Biochemist: The target is a DUF2249 domain-containing protein from Sulfobacillus thermosulfidooxidans.

Target sequence: MIIQKKVSQFPAKQRHWHLLEAFDNLAVGDTLILEANHNPAPFIHEFQQLRRGGMVQMDEEGPKRWIFRLIKLQEDSERPMPLL

Starting minibinder: SLYRELLALPGLSREEKKRIFREMAKEFARRLRKVAEEVAGKENVEIDFEADLDTGTVLVKFRANKKKFQFIFYAENGPPDQQLRLIRKTLEAQ

This is the structural model for those sequences.
């Protein structure tokens, strides 16, 4: 299944927490496509540290619009969240 | 897992263990390359990887048909057959 969302549709407060939750709700083999108006590199770095079962695909790399995909390759038994 | 067994081997130096782990990572990269080339063609695949014995990880960055991908393979999770199958499906859907 493919789910498509804009990053701006997630609450600004604790946005990375909500993005990680959206990934966690995917089944193995599903894809979350995200559109952003800011460079998602900080989130992608954090995502790769916190979700072992994820693959990132870059579809569009700015400078005005980023489109990237979070693809679930395996279930994560530990799903830590960002501090603060 | 083969990673845990490698770490536990009493007759190997740390440098020898690093070399063996890099050969494990190289074999994974070869399997990934075969999958990507079968879908995208040989001229359209580039793969870079960085193996880290201390964490048991292989950071993979690859390009197939001008699309960029990155993920971390964890050697402790055993054979990567499911991950490679899903990567193939992902590339085929593009």
């Amino acid at each position: 299944m493919i789910i498509q969302k804009k990053v701006s549709q997630f609450p600004a407060k604790q946005r990375h927490w909500h993005l990680l939750e959206a990934f966690d709700n995917l089944a193995v083999g599903d894809t979350l496509i995200l559109e952003a108006n800011h460079n998602p590199a900080p989130f992608i770095h954090e995502f790769q540290q916190l979700r072992r079962g994820g693959m990132v695909q870059m579809d569009e790399e700015g400078p005005k619009r980023w489109i990237f995909r979070l693809i679930k390759l395996q279930e994560d038994s530990e799903r830590p969240m960002p501090l603060l | 897992s083969l990673y845990r067994e490698l770490l536990a081997l009493p007759g190997l130096s740390r440098e020898e263990k690093k070399r063996i782990f890099r050969e494990m990572a190289k074999e994974f990269a070869r399997r990934l390359r075969k999958v990507a080339e079968e879908v995208a063609g040989k001229e359209n695949v580039e793969i870079d990887f960085e193996a880290d014995l201390d964490t048991g990880t292989v950071l993979v960055k690859f390009r197939a048909n001008k699309k960029k991908f990155q993920f971390i393979f964890y050697a402790e999770n055993g054979p990567p057959d499911q991950q490679l199958r899903l990567i193939r499906k992902t590339l085929e859907a593009q």

Structural biologist: The structures and binding effects are predictions, not measurements, and may be mistaken.

Biochemist: What does F71L do in the binder's third strand?

Structural biologist: Predicted binding is improved, and this design becomes the parent. Phenylalanine rests against target M55 and L73, while leucine keeps only M55. Binder Q83 now meets target L73 and gives up its hydrogen bond to target Q74. The smaller hydrophobic residue may let its neighbours fit better.

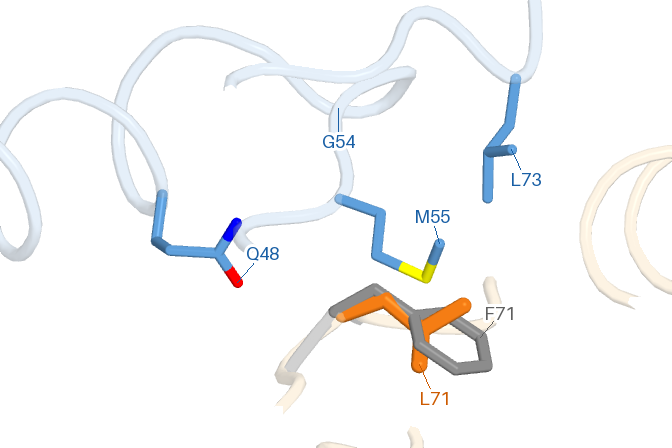
F71L beside target M55 and L73, with the old side chain gray, the new one orange and target residues blue. Throughout, dashed lines are the polar contacts of just the one model drawn; the text goes by what most predictions agree on, which may be fewer bonds.

Biochemist: What about K68D, on the same strand?

Structural biologist: It underperforms the parent in silico. The backbone hydrogen bond with target M58 survives, but lysine's salt bridge to target E61 gives way to neighbouring negative charges, which probably repel.

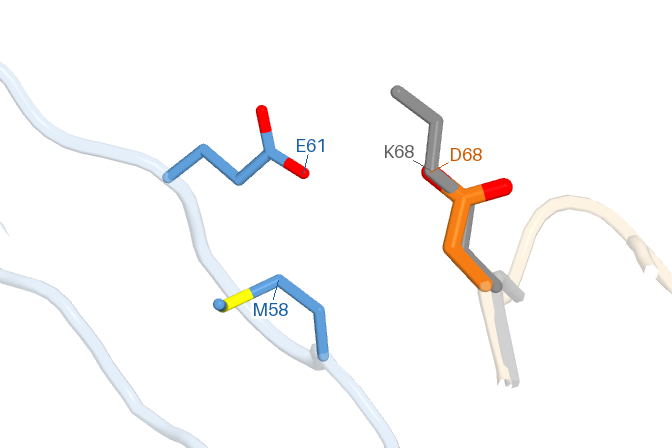
K68D with target M58 and E61.

Biochemist: And an uncharged residue there, K68L?

Structural biologist: Predicted binding is reduced. Leucine keeps the backbone bond to target M58 but loses the packing and salt bridge with target E61. That suggests losing the attraction is costly even without repulsion.

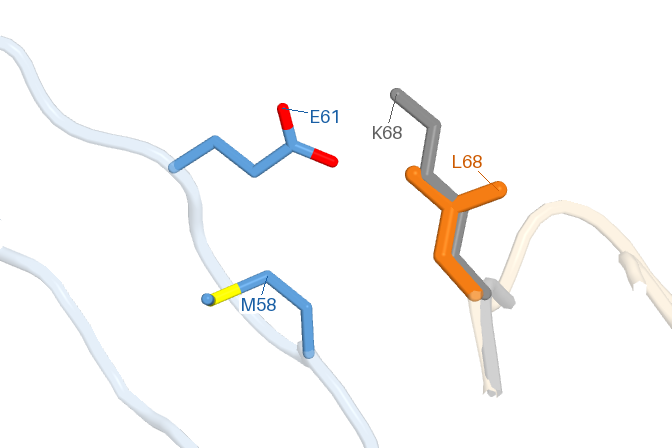
K68L with target M58 and E61.

Biochemist: How does E76T fare, in the binder loop after that strand?

Structural biologist: It is predicted to be severely damaging. Glutamate forms a salt bridge with target R52, whereas threonine offers a neutral hydrogen bond. New hydrogen bonds elsewhere do not compensate, so the charge pairing appears important.

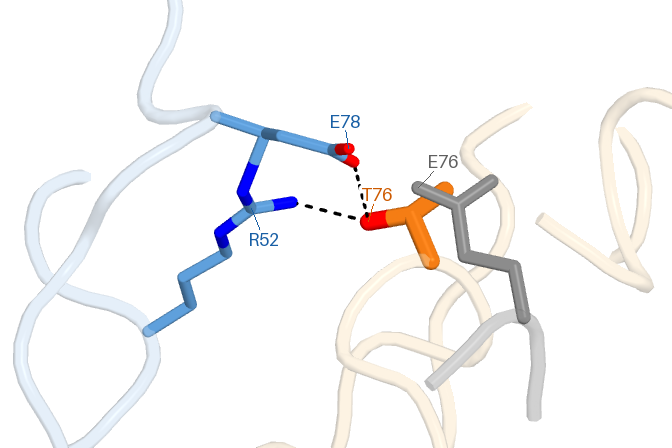
E76T near target R52 and E78.

Biochemist: What happens with Y74N, back on the strand?

Structural biologist: Predicted binding is essentially unchanged, and the parent stays. Tyrosine lies against target R52, which asparagine hardly reaches. Binder E76 also loses its salt bridge, but binder T57 and I72 now contact that arginine, perhaps making up the difference.

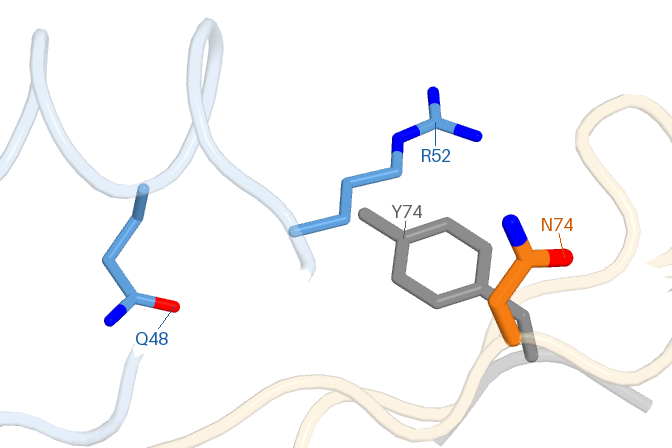
Y74N with target Q48 and R52.

Biochemist: Does the isomer swap I72L matter?

Structural biologist: It underperforms by a wide margin in silico. Isoleucine only grazes target Q48 and R52. Leucine settles against Q48, while binder Q70 loses its packing with target V56. These contacts do not explain so large an effect.

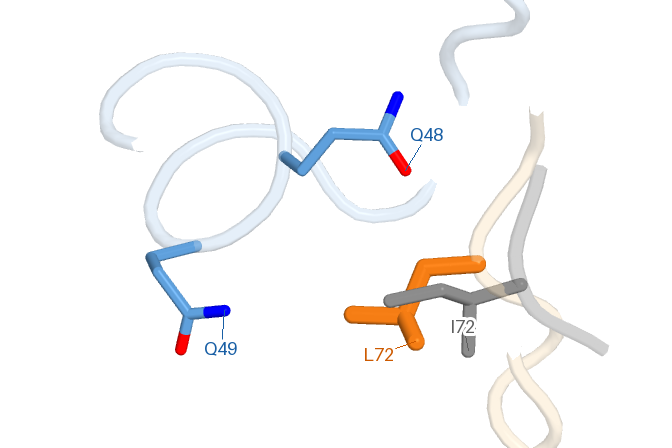
I72L with target Q48 and Q49.

Biochemist: Suppose binder position 71 turns polar, with L71Q?

Structural biologist: Predicted binding is greatly reduced. Leucine sits against target M55, whereas glutamine only skims it and nearby residues, and binder Q83 loses its contact with target L73. An amide probably suits this greasy patch poorly, since it sheds water without gaining a hydrogen-bond partner.

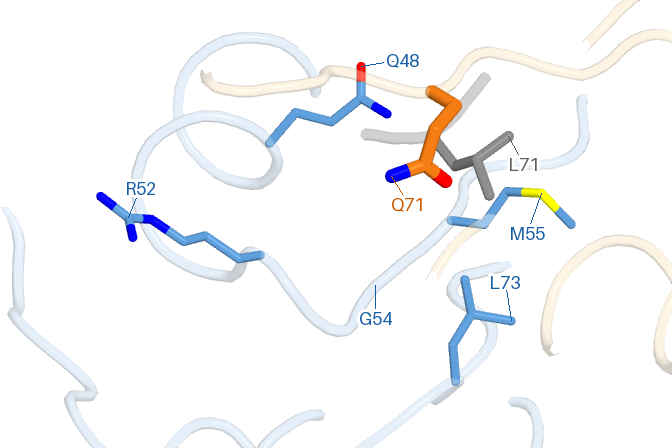
L71Q among target Q48, R52, G54, M55 and L73.

Biochemist: What does Q83Y do in the binder's third helix?

Structural biologist: The replacement is predicted to be damaging. Tyrosine keeps glutamine's contact with target L73, adds packing and a hydrogen bond with target Q74, and bonds to the backbone of target R52. The richer contacts do not account for the loss, though the ring may be awkward to accommodate.

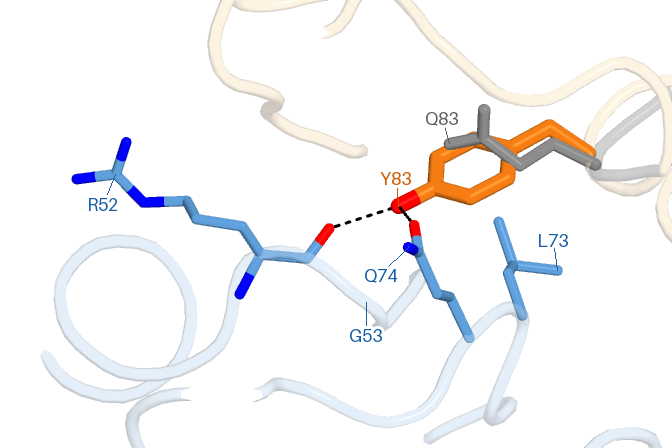
Q83Y with target R52, L73 and Q74.

Biochemist: How does K68N compare with the parent?

Structural biologist: It underperforms in silico. Asparagine retains the backbone bond to target M58 and hydrogen-bonds to target E61, but a neutral partner apparently cannot stand in for lysine's salt bridge and packing.

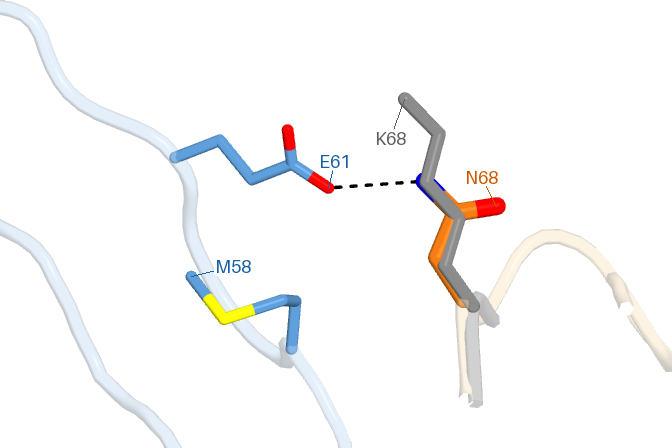
K68N with target M58 and E61.

Biochemist: And an aromatic residue in the loop, E76Y?

Structural biologist: Predicted binding is sharply reduced. The salt bridge to target R52 disappears, and tyrosine instead leans on target E78 and hydrogen-bonds to it. As with threonine, the missing negative charge is a likely cause.

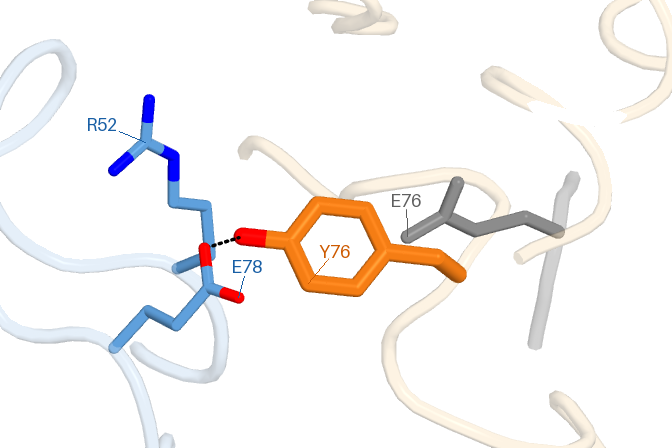
E76Y near target R52 and E78.

Biochemist: What comes of Q70D, in the third strand?

Structural biologist: It is predicted to be damaging. The backbone hydrogen bond with target V56 remains, but glutamine's packing against target Q48 and V56 is lost. Aspartate may be too short to cover that surface, and its charge costly to bury.

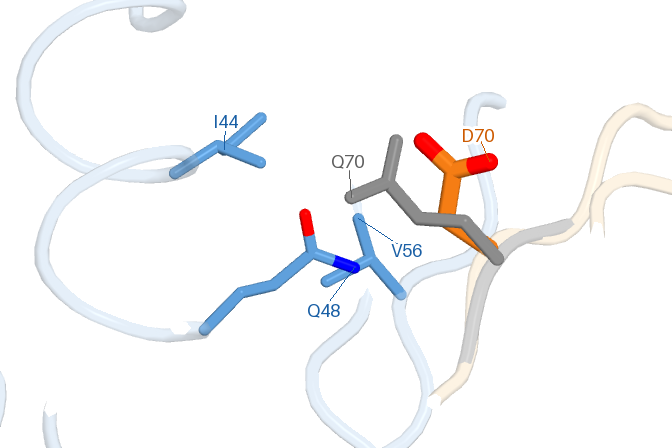
Q70D with target I44, Q48 and V56.

Biochemist: What about I72H?

Structural biologist: Histidine is predicted to be tolerated, with no clear gain, so the parent keeps isoleucine. The ring rests against target Q48 and R52, which isoleucine only brushes. Binder Q70 loses its packing with target V56 here too, so that loss alone is unlikely to explain I72L.

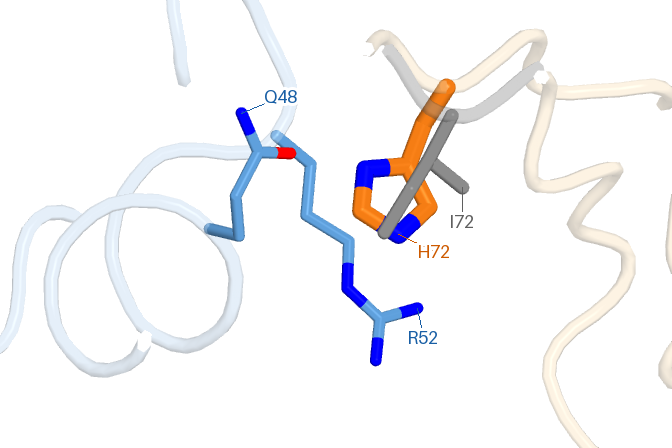
I72H with target Q48 and R52.

Biochemist: How does F69I do, on the same strand?

Structural biologist: Predicted binding is reduced. Both side chains contact target M55 and Q57, but with isoleucine, binder F62 in the second strand no longer meets M55. The aromatic ring may help organize the hydrophobic cluster around that methionine.

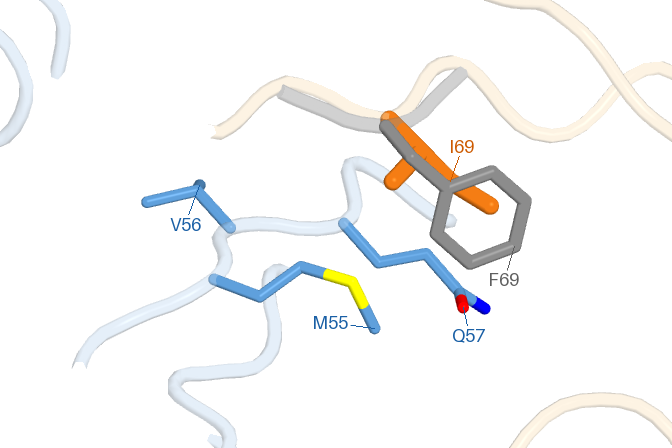
F69I with target M55, V56 and Q57.

Biochemist: And the nearby charge reversal K67E?

Structural biologist: This design underperforms in silico. Lysine sits near the similarly charged target R69, while glutamate makes only glancing contact with target Q57. Removing a repulsion would ordinarily help, so the contacts leave this result unexplained.

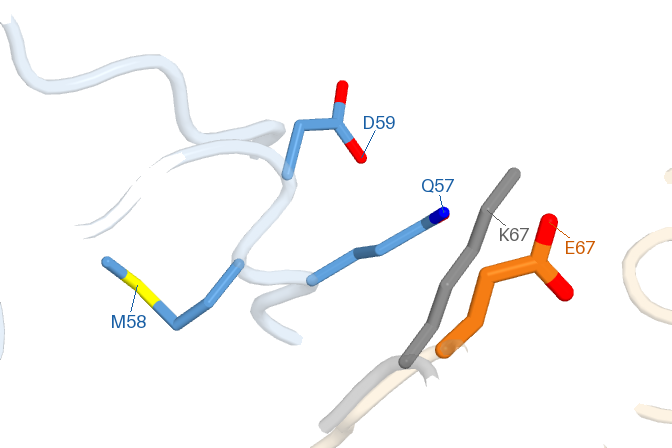
K67E near target Q57, M58 and D59.

Biochemist: What happens with Q83F in the helix?

Structural biologist: It is predicted to be highly damaging. Phenylalanine keeps the contact with target L73 and adds target Q74, but lacks tyrosine's hydrogen bonds. A bulky ring may fit this site poorly, especially with no polar group.

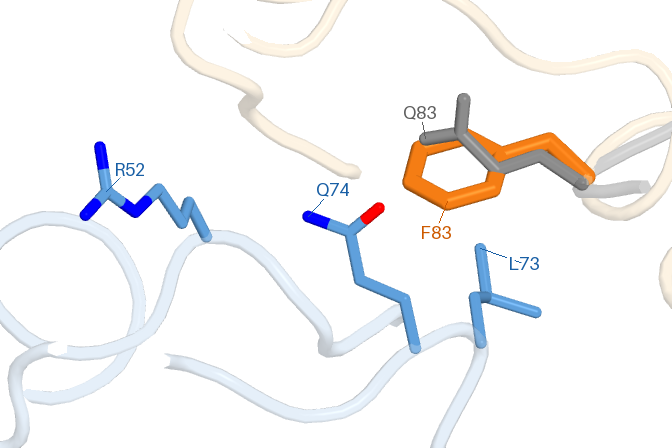
Q83F with target R52, L73 and Q74.

Biochemist: And L86V, a turn along that helix?

Structural biologist: It outperforms the parent in silico and is carried forward. Leucine touches target G29 and L73, while valine keeps only L73. Binder Q82 and Q83 now rest against target Q74, although packing is lost between binder Q70 and target V56, and between binder T90 and target M55. The shorter side chain may let the helix settle closer to the target's loop.

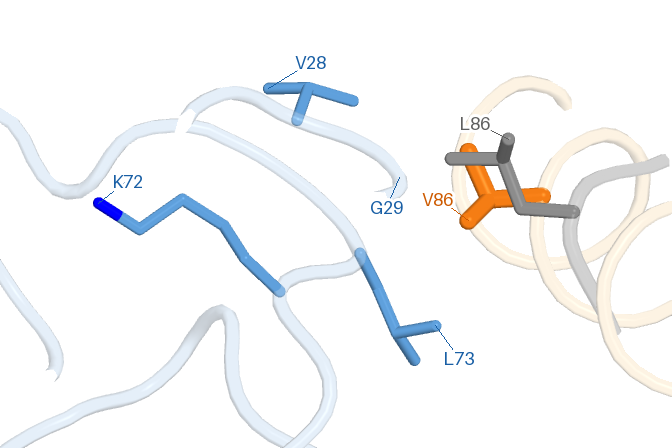
L86V with target V28, G29, K72 and L73.

Biochemist: Which design comes out best overall?

Structural biologist: F71L/L86V, whose predicted binding is greatly improved over the start, with a confidently modelled interface.

Its sequence: SLYRELLALPGLSREEKKRIFREMAKEFARRLRKVAEEVAGKENVEIDFEADLDTGTVLVKFRANKKKFQLIFYAENGPPDQQLRVIRKTLEAQ

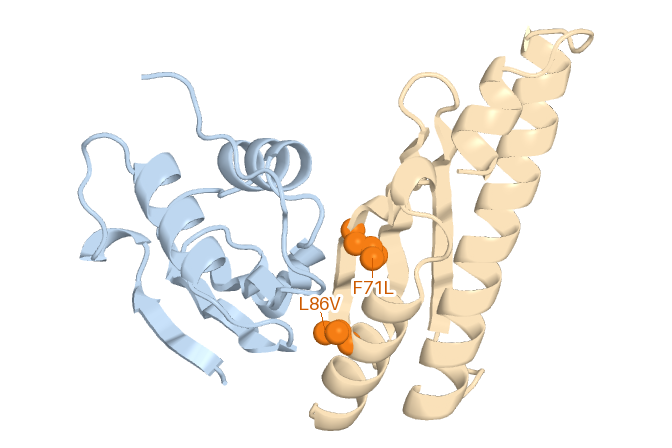
The final complex, with the target pale blue, the binder pale orange and the F71L/L86V side chains as orange spheres.

Biochemist: So what does this target want from a binder?

Structural biologist: The predictions favor a strand that pairs with target M58 and V56 through the backbones of binder K68 and Q70. Beside it, hydrophobic binder residues F62, F69, L71 and I87 surround target M55, while V86 and I87 cover target L73. Size preferences are local: phenylalanine does better at binder position 69, but the smaller leucine at 71 and valine at 86.

Around that core, they favor lysine at binder position 68 facing target E61, glutamine at 70 against target Q48, and glutamine at 83 beside target L73 and Q74. Glutamate is preferred at 76, possibly for its attraction to target R52, although that salt bridge is absent from the final model. Binder position 74 tolerates asparagine, and 72 accepts histidine but not leucine.

The predictions argue against removing the binder's charges at 68 or 76, reversing the one at 67, or placing aspartate at 70, glutamine at 71 or an aromatic ring at 83, even where the replacement adds contacts.